Researcher: The target is an LppP/LprE family lipoprotein from Curtobacterium, and the sequence here may be just one of its domains. The site is rich in aspartate and glutamate, with a single lysine, a phenylalanine and some small, neutral residues among them. What can a nanobody offer a surface like that? Here are the two chains.

Target: MTETVTAPPSVAASTPTPTPTPTCGPTSGAEAAAAGIAALPLPAGLEDAKWDAANADYSGYDACAPLSWSVVEPEFATAGSPYAILLFHEGRYLGTATAEQYAFEPTIERRSESAVTVTYKFAKAGEPNAAPSGRTTATFTWNDETGRVDMTGDTPPAQ

Starting nanobody: QVQLQESGGGLVQAGGSLRLSCAASGRTDSVYAYGWFRKAPGKEREFVAAINLIDDYTYYADSVKGRFAFSRDNAKNTVYLQMNSLKPEDTAVYYCVARPLRTDRSRSSDELNYWGQGTQVTVSS

Predicted structure:
Amino acid sequence: MTETVTAPPSVAASTPTPTPTPTCGPTSGAEAAAAGIAALPLPAGLEDAKWDAANADYSGYDACAPLSWSVVEPEFATAGSPYAILLFHEGRYLGTATAEQYAFEPTIERRSESAVTVTYKFAKAGEPNAAPSGRTTATFTWNDETGRVDMTGDTPPAQ
Amino acid sequence: QVQLQESGGGLVQAGGSLRLSCAASGRTDSVYAYGWFRKAPGKEREFVAAINLIDDYTYYADSVKGRFAFSRDNAKNTVYLQMNSLKPEDTAVYYCVARPLRTDRSRSSDELNYWGQGTQVTVSS
Repeated sequence: MTETVTAPPSVAASTPTPTPTPTCGPTSGAEAAAAGIAALPLPAGLEDAKWDAANADYSGYDACAPLSWSVVEPEFATAGSPYAILLFHEGRYLGTATAEQYAFEPTIERRSESAVTVTYKFAKAGEPNAAPSGRTTATFTWNDETGRVDMTGDTPPAQ
Repeated sequence: QVQLQESGGGLVQAGGSLRLSCAASGRTDSVYAYGWFRKAPGKEREFVAAINLIDDYTYYADSVKGRFAFSRDNAKNTVYLQMNSLKPEDTAVYYCVARPLRTDRSRSSDELNYWGQGTQVTVSS
């Protein structure tokens, strides 16, 4: 029984961390995203453009979080330009949130360390690009069991 | 604030050449890309050429590739568009644009750009 009795002083674990700290990617979102942005295809009709790494929104990047994000748009983007949402796991670039990049700058809110909700905008039939009233939301969640990002909710309708 | 002054437009015969200039002044140290756009009557403004100053990468609309060349003179804060083999379809008002680093994300991305007043290019056949 108490062979186990004594609380070994142990704890400490003091030496323990020879184990590496949890893996975290680069401190900077720009660094973490650079190769991904360079490889990111432009949509049909925008082949003359260039993704704007300098003005991308890296504020959602977190080198250590199970899920984090950045948003990139083409240089000289207009309201109807595509926006790419880049996803990261512990600072490692995973790819874009969706296969298609949708028009209009989305809003993105963190729900937890592992989940973000994107609000997409879209122009309903007959609406100008200056005043899109359509809204849809999707939630992206890092799934520890599969090592992938799951999506729930909806992306903008086709067209 | 960034101010852009275009010059070099005019009337030219098809097959001819013009060189547009865009002199930038004001707070140009935050500008990381310059571009040229054009607007012809009855058409929307369209992209022509740009340079990204971070990697010195220049890029062009398909309709002008091989005919137009972007260059710059950093000492003068001036960018140029050399337009060769001009066609009547190149007739438009040409606008210089400067894109600064975005420090205020409450404004839409297209509101960040500084635009010149435009210079008319007319290509007669």

Modeller: It can offer positive charge to the acids, hydrogen bonds to polar groups and nonpolar surface to the phenylalanine, but the pieces must also fit together. Every structure and binding effect we discuss is computed; none has been measured. Residue numbers simply count along each chain.

Researcher: Start with Y32D/G35R/D55K. Positions 32 and 35 are in CDR1, and 55 is in CDR2. What happens?

Modeller: This design is much less likely to bind, by the model, so the start remains the current lead. Tyr32 hydrogen-bonds to the target's Asp52 and Asn55 and packs against Asp52, Ala54 and Asn55. Gly35 only grazes the target's Phe76, while Asp55 forms a salt bridge with its Lys50. The triple mutant has no dependable predicted pose, so there are no new contacts to compare. One inference is that Y32D and D55K each set like charges against each other, but the design doesn't separate the three mutations.

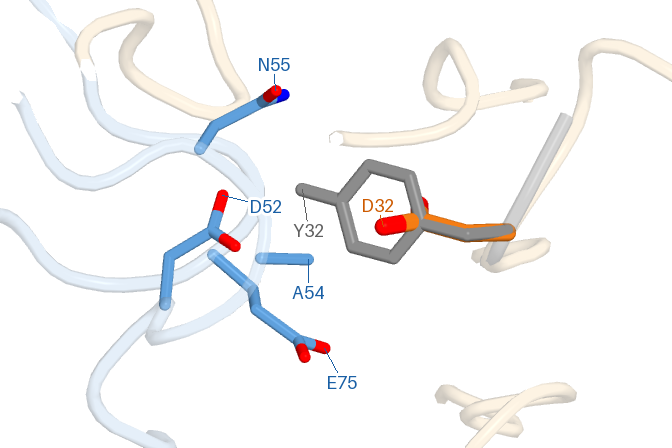
Y32D laid onto the earlier design's pose, with the old side chain in gray, the new one in orange and the target's Asp52, Ala54, Asn55 and Glu75 in blue. Dashes in these pictures mark polar contacts in a single prediction; a bond that most other predictions lack is treated as absent in the text.

Researcher: Next is Y59L, a single mutation in CDR2. Does the ring matter there?

Modeller: Predicted affinity decreases sharply, and the mutation is dropped. Tyr59 packs on the target's Ala49 and Lys50 and hydrogen-bonds to Glu75. With leucine, the model settles on no reliable pose. A likely reason is that leucine is nonpolar and cannot replace the hydrogen bond to Glu75.

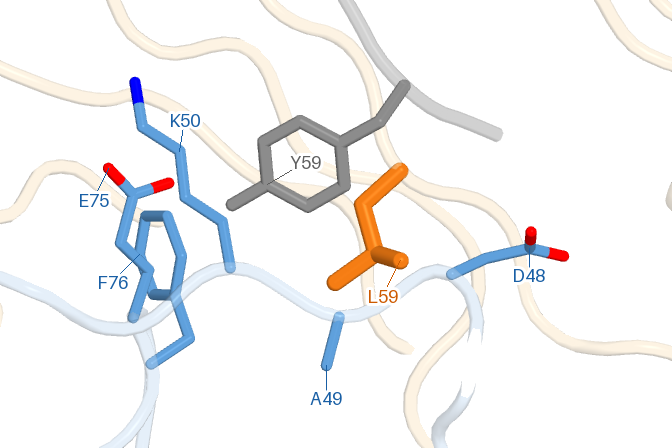
Y59L beside the target's Asp48, Lys50, Ala49, Glu75 and Phe76.

Researcher: In CDR3, P100L swaps a rigid residue for a flexible one. What does the model say?

Modeller: It is predicted to boost binding, so P100L joins the current lead. Residue 100 keeps its backbone hydrogen bond to the target's Asn55, and the new side chain adds no contact of its own. The changes are elsewhere: Ala50 now packs on Phe76, Arg99 packs on Glu75, and the Asn113 side chain hydrogen-bonds to the backbone of Phe76. In exchange, binder Asn52 stops packing on Lys50, and Arg102 stops packing on Asn55. The contacts show a rearrangement but not why leucine causes it.

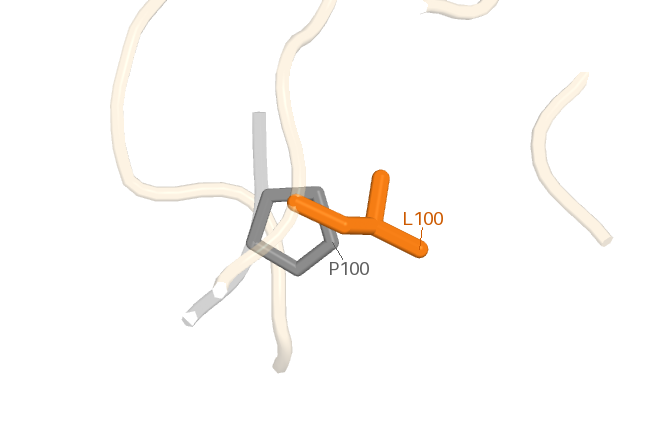
P100L in CDR3, with no target residue close enough to be drawn.

Researcher: Now A33M/L101H/R105F, one mutation in CDR1 and two in CDR3. How does that design compare?

Modeller: It is far less likely to bind, by the model, and the current lead stands. Met33 packs on the target's Glu75 as well as Phe76, which Ala33 already touches. His101 stays as marginal as Leu101, near Ala54 and Asn55. Phe105 packs on Ala56 and Asp57, but Arg105's salt bridge with Asp57 and its side-chain hydrogen bond to the backbone of Asn55 are gone. Binder Asn52, Tyr57 and Tyr59 also lose contacts. Phenylalanine has no charge to offer Asp57, which may contribute, though the three mutations are not isolated.

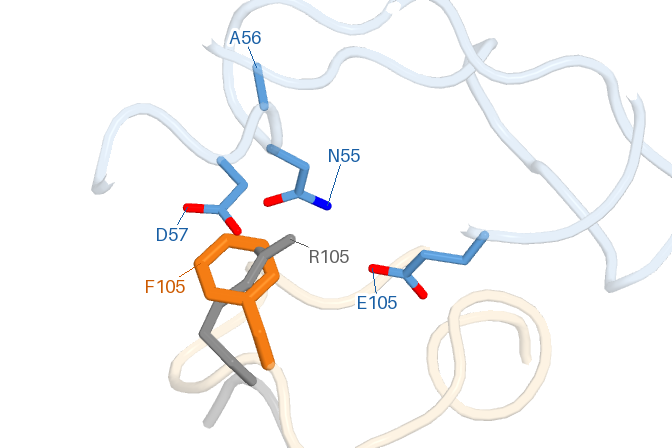
R105F beside the target's Asn55, Ala56, Asp57 and Glu105.

Researcher: What about L112F, alone and late in CDR3?

Modeller: That mutation is predicted to diminish binding severely, and it is not kept. Leu112 makes only slight contact with the target's Asn55, and the phenylalanine version has no trustworthy pose. So little contact at the start cannot explain so large a loss. The bulkier ring may fit poorly, but that is a guess.

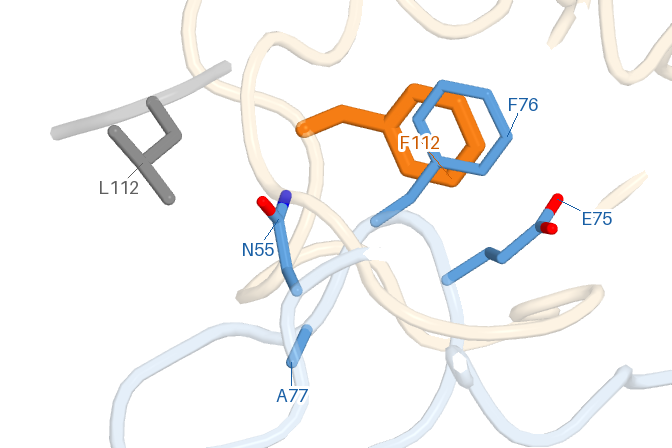
L112F laid onto the earlier design's pose, near the target's Asn55, Glu75, Phe76 and Ala77.

Researcher: Y34R puts a positive charge in CDR1. Does an acidic site reward it?

Modeller: Predicted affinity is essentially unchanged, so the current lead keeps Tyr34. Both tyrosine and arginine only skim the target's Phe76, and Arg34 forms no salt bridge. Presumably, added charge counts for little when it doesn't reach an acid.

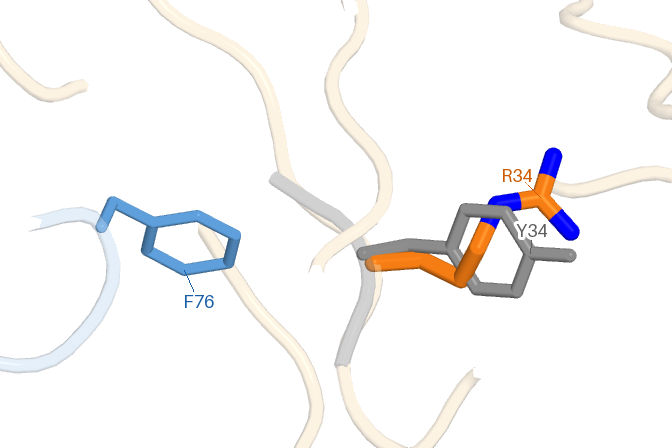
Y34R beside the target's Phe76.

Researcher: And Y34G/R99L/L100N, which spans CDR1 and CDR3?

Modeller: The design is much less likely to bind, by the model, and goes no further. In the current lead, Arg99 makes salt bridges with the target's Asp52 and Glu73 and packs on Glu75 and Phe76. Leu100 gives a backbone hydrogen bond to Asn55, while Tyr34 is peripheral. No confident placement emerges for the triple mutant. Leucine at 99 cannot pair with acids, a plausible part of the loss, but the blame cannot be divided.

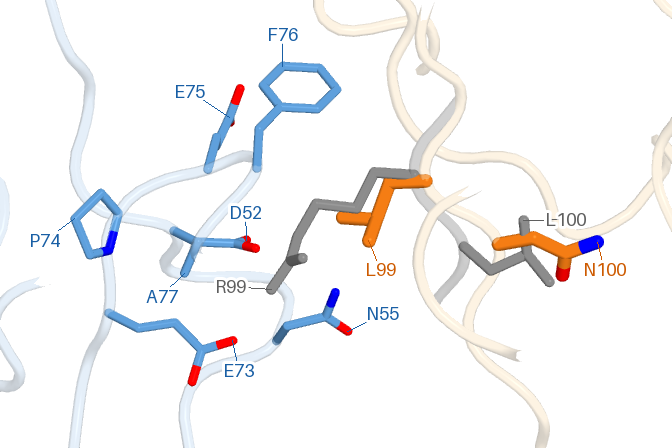
R99L and L100N laid onto the earlier design's pose, near the target's Asp52, Asn55, Glu73, Pro74, Glu75, Phe76 and Ala77.

Researcher: Then A50S/R102L/S109T: one mutation in CDR2, two in CDR3. What is the result?

Modeller: A large drop in predicted affinity, leaving the current lead as it was. Ala50 packs on the target's Phe76. Arg102 has a salt bridge with Glu73 and a backbone hydrogen bond to Asn55, and Ser109 also hydrogen-bonds to Glu73. Again, the variant has no firm pose. R102L removes a positive charge that faces an acid, which may hurt, but A50S and S109T change at the same time.

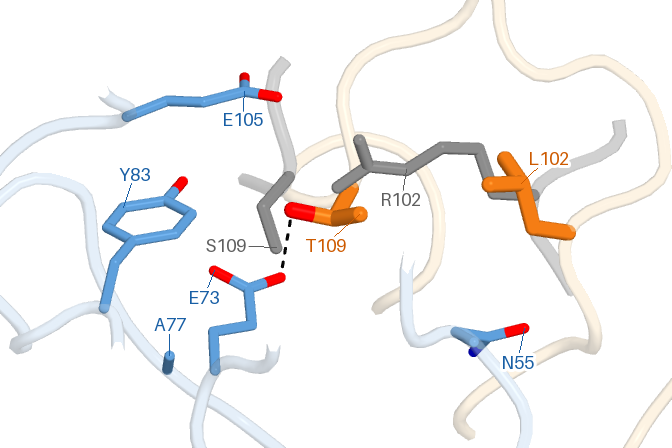
R102L and S109T beside the target's Asn55, Glu73, Ala77, Tyr83 and Glu105.

Researcher: If Ala50 touches a phenylalanine, what does A50F do by itself?

Modeller: It is predicted to weaken binding greatly, so alanine stays. Phe50 does gain contact, packing on the target's Glu75 as well as Phe76. Meanwhile Tyr32 loses its hydrogen bond to Asn55, Arg99 its packing on Glu75, and Asn113 its hydrogen bond to the backbone of Phe76. The larger ring probably disturbs its neighbours more than its added contact repays.

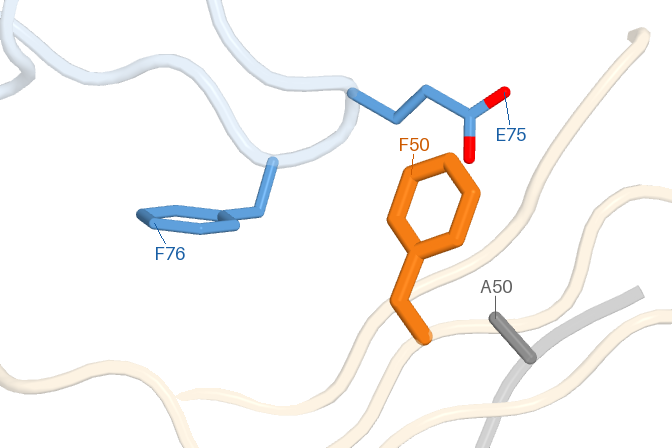
A50F beside the target's Glu75 and Phe76.

Researcher: D104T removes a negative charge from CDR3. How does it fare against these acids?

Modeller: This design is less likely to bind, by the model, a clear loss though not among the largest. Neither Asp104 nor Thr104 holds a steady contact with the target. Elsewhere, Asp55 gains a salt bridge with Lys50, and Tyr59 packs on Asp48. Against that, Arg105 loses its hydrogen bond to the backbone of Asn55, Asp110 its packing on Thr78, and Asn113 its hydrogen bond to the backbone of Phe76. This mixed exchange doesn't settle the cause. The current lead is unchanged.

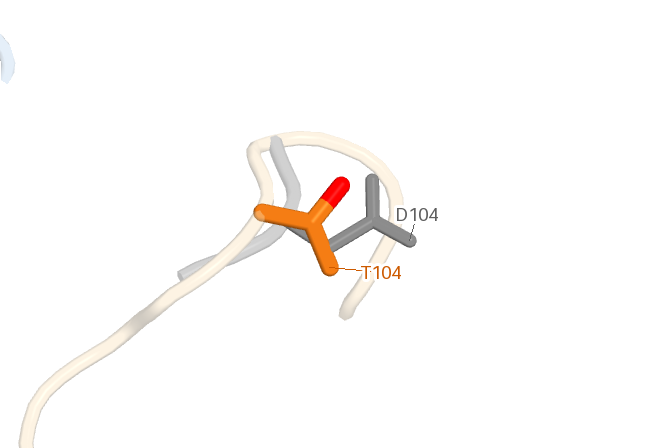
D104T in CDR3, with no target residue close enough to be drawn.

Researcher: Back to position 32, now with Y32K. Is lysine a fair trade for tyrosine?

Modeller: Binding is predicted to improve, and Y32K joins P100L in the current lead. Tyr32's hydrogen bonds and packing around the target's Asp52, Ala54 and Asn55 give way to salt bridges from Lys32 to Asp52 and Glu75. Ala33 also packs on Glu75, and Arg102 on Asn55, while binder Asn52 loses its hydrogen bond to Glu75. The natural inference is that a positive charge suits a spot between two acids.

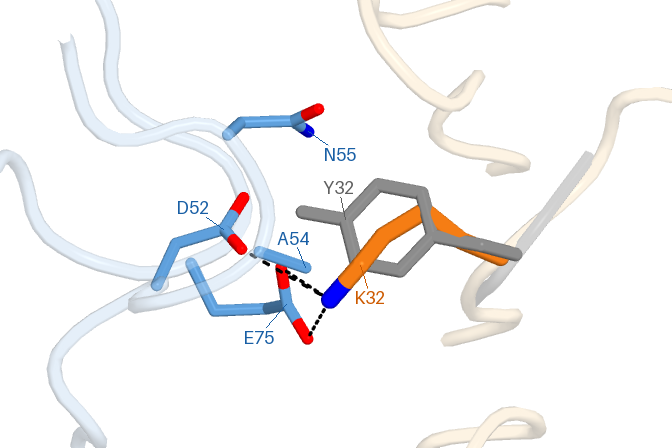
Y32K beside the target's Asp52, Ala54, Asn55 and Glu75.

Researcher: With that lead, consider A33I/R102K/D110G. The arginine becomes another positive residue. Does the design hold up?

Modeller: No, predicted affinity falls steeply, and none of the three is kept. Ile33 still packs on the target's Glu75 and Phe76. Lys102 keeps the backbone hydrogen bond and packing at Asn55, but its salt bridge moves from Glu73 to Glu105. Gly110 loses Asp110's packing on Thr78 and merely grazes Ala77. Arg105 also loses its hydrogen bond to the backbone of Asn55, despite small packing gains by Phe37 and Phe47. Glycine has no side chain to pack with, but these contacts don't account for so large a fall.

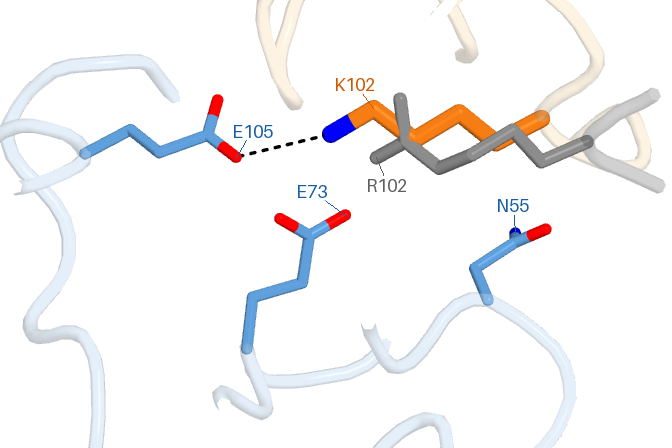
R102K beside the target's Asn55, Glu73 and Glu105.

Researcher: D55E/S108P/D110E lengthens two acids, one in CDR2 and one in CDR3, and adds a CDR3 proline. What follows?

Modeller: The trio is predicted to boost binding, and all three mutations enter the current lead. Glu110 packs on the target's Thr78 and Ala79, where Asp110 reaches only Thr78; its longer side chain may help. Glu55 comes only marginally near Ala53, and residue 108 has no steady contact before or after. Elsewhere, Lys32 packs on Asn55, binder Asn52 regains its hydrogen bond to Glu75, and Ile54 packs on Ala54. Arg99 gives up its salt bridge with Asp52 and packing on Glu75, and Leu101 its packing on Ala54. Which mutation matters most remains open.

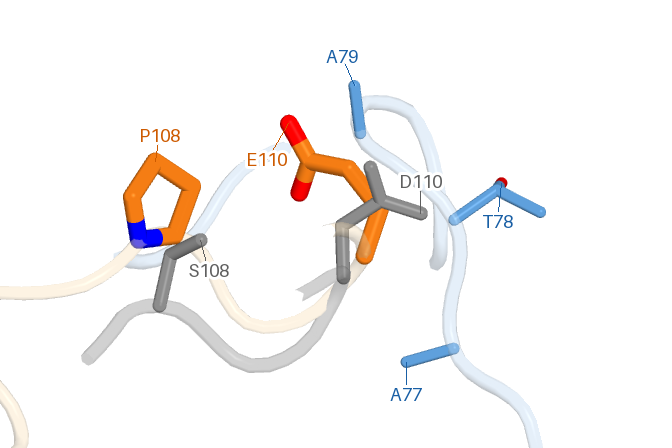
S108P and D110E near the target's Ala77, Thr78 and Ala79.

Researcher: Position 59 again, this time Y59D. Can a smaller polar residue serve?

Modeller: By the model, it is less likely to bind, and Tyr59 stays. Asp59 still packs on the target's Lys50 but loses both the packing and the hydrogen bond to Glu75. A negative side chain is probably a poor partner for glutamate.

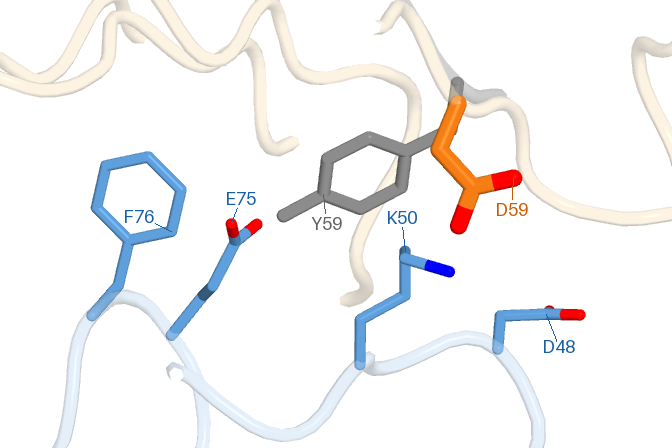
Y59D beside the target's Asp48, Lys50, Glu75 and Phe76.

Researcher: Last, A33V/Y34L/R102K, with two CDR1 mutations and one in CDR3. Where does it land?

Modeller: Far below the current lead in predicted affinity, so it is set aside. Val33 still packs on the target's Phe76, and Leu34 loses even the faint contact of Tyr34. Lys102 retains Asn55 and the salt bridge with Glu73, but not the one with Glu105. Arg99 gains a salt bridge with Asp52, while binder Asn52 loses its hydrogen bond to Glu75 and Ile54 its packing on Ala54. Lysine may span the two glutamates less well than arginine, but the mutations at 33 and 34 cloud that reading.

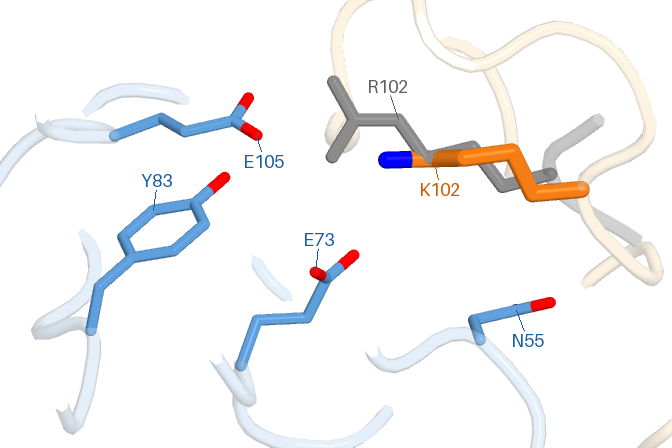
R102K beside the target's Asn55, Glu73, Tyr83 and Glu105.

Researcher: So which design finishes best?

Modeller: The one carrying Y32K/D55E/P100L/S108P/D110E, which is predicted to bind far better than the start.

Final nanobody: QVQLQESGGGLVQAGGSLRLSCAASGRTDSVKAYGWFRKAPGKEREFVAAINLIEDYTYYADSVKGRFAFSRDNAKNTVYLQMNSLKPEDTAVYYCVARLLRTDRSRPSEELNYWGQGTQVTVSS

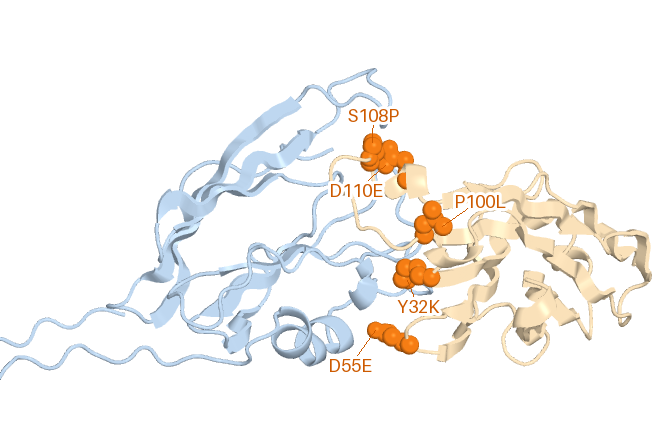
The whole final complex, with the target in pale blue, the binder in pale orange and the side chains that differ from the start as orange spheres.

Researcher: What does this target want from a binder?

Modeller: The predictions favor positive charge placed where it meets an acid. Lys32 serves the target's Asp52 and Glu75, Arg99 serves Glu73, and Arg102 serves Glu73 and Glu105. Charge that misses the acids, as at 34, brings no predicted gain. Arginine looks preferable to lysine at 102, though only from combined mutations.

Around the target's Phe76, small residues are favored. Phenylalanine at 50 is costly by itself, while larger residues at 33 appear only in losing combinations. At 59, keep tyrosine, which both packs and hydrogen-bonds; leucine and aspartate each lose out there. Arg105 and Glu110 also seem worth keeping, with less certainty because their replacements came in groups.

Avoid placing acids against the target's acids, or adding bulk just to gain contact. Be careful, too, with residues that hardly touch the target: changes at 104 and 112 are predicted to hurt, for reasons the contacts don't reveal.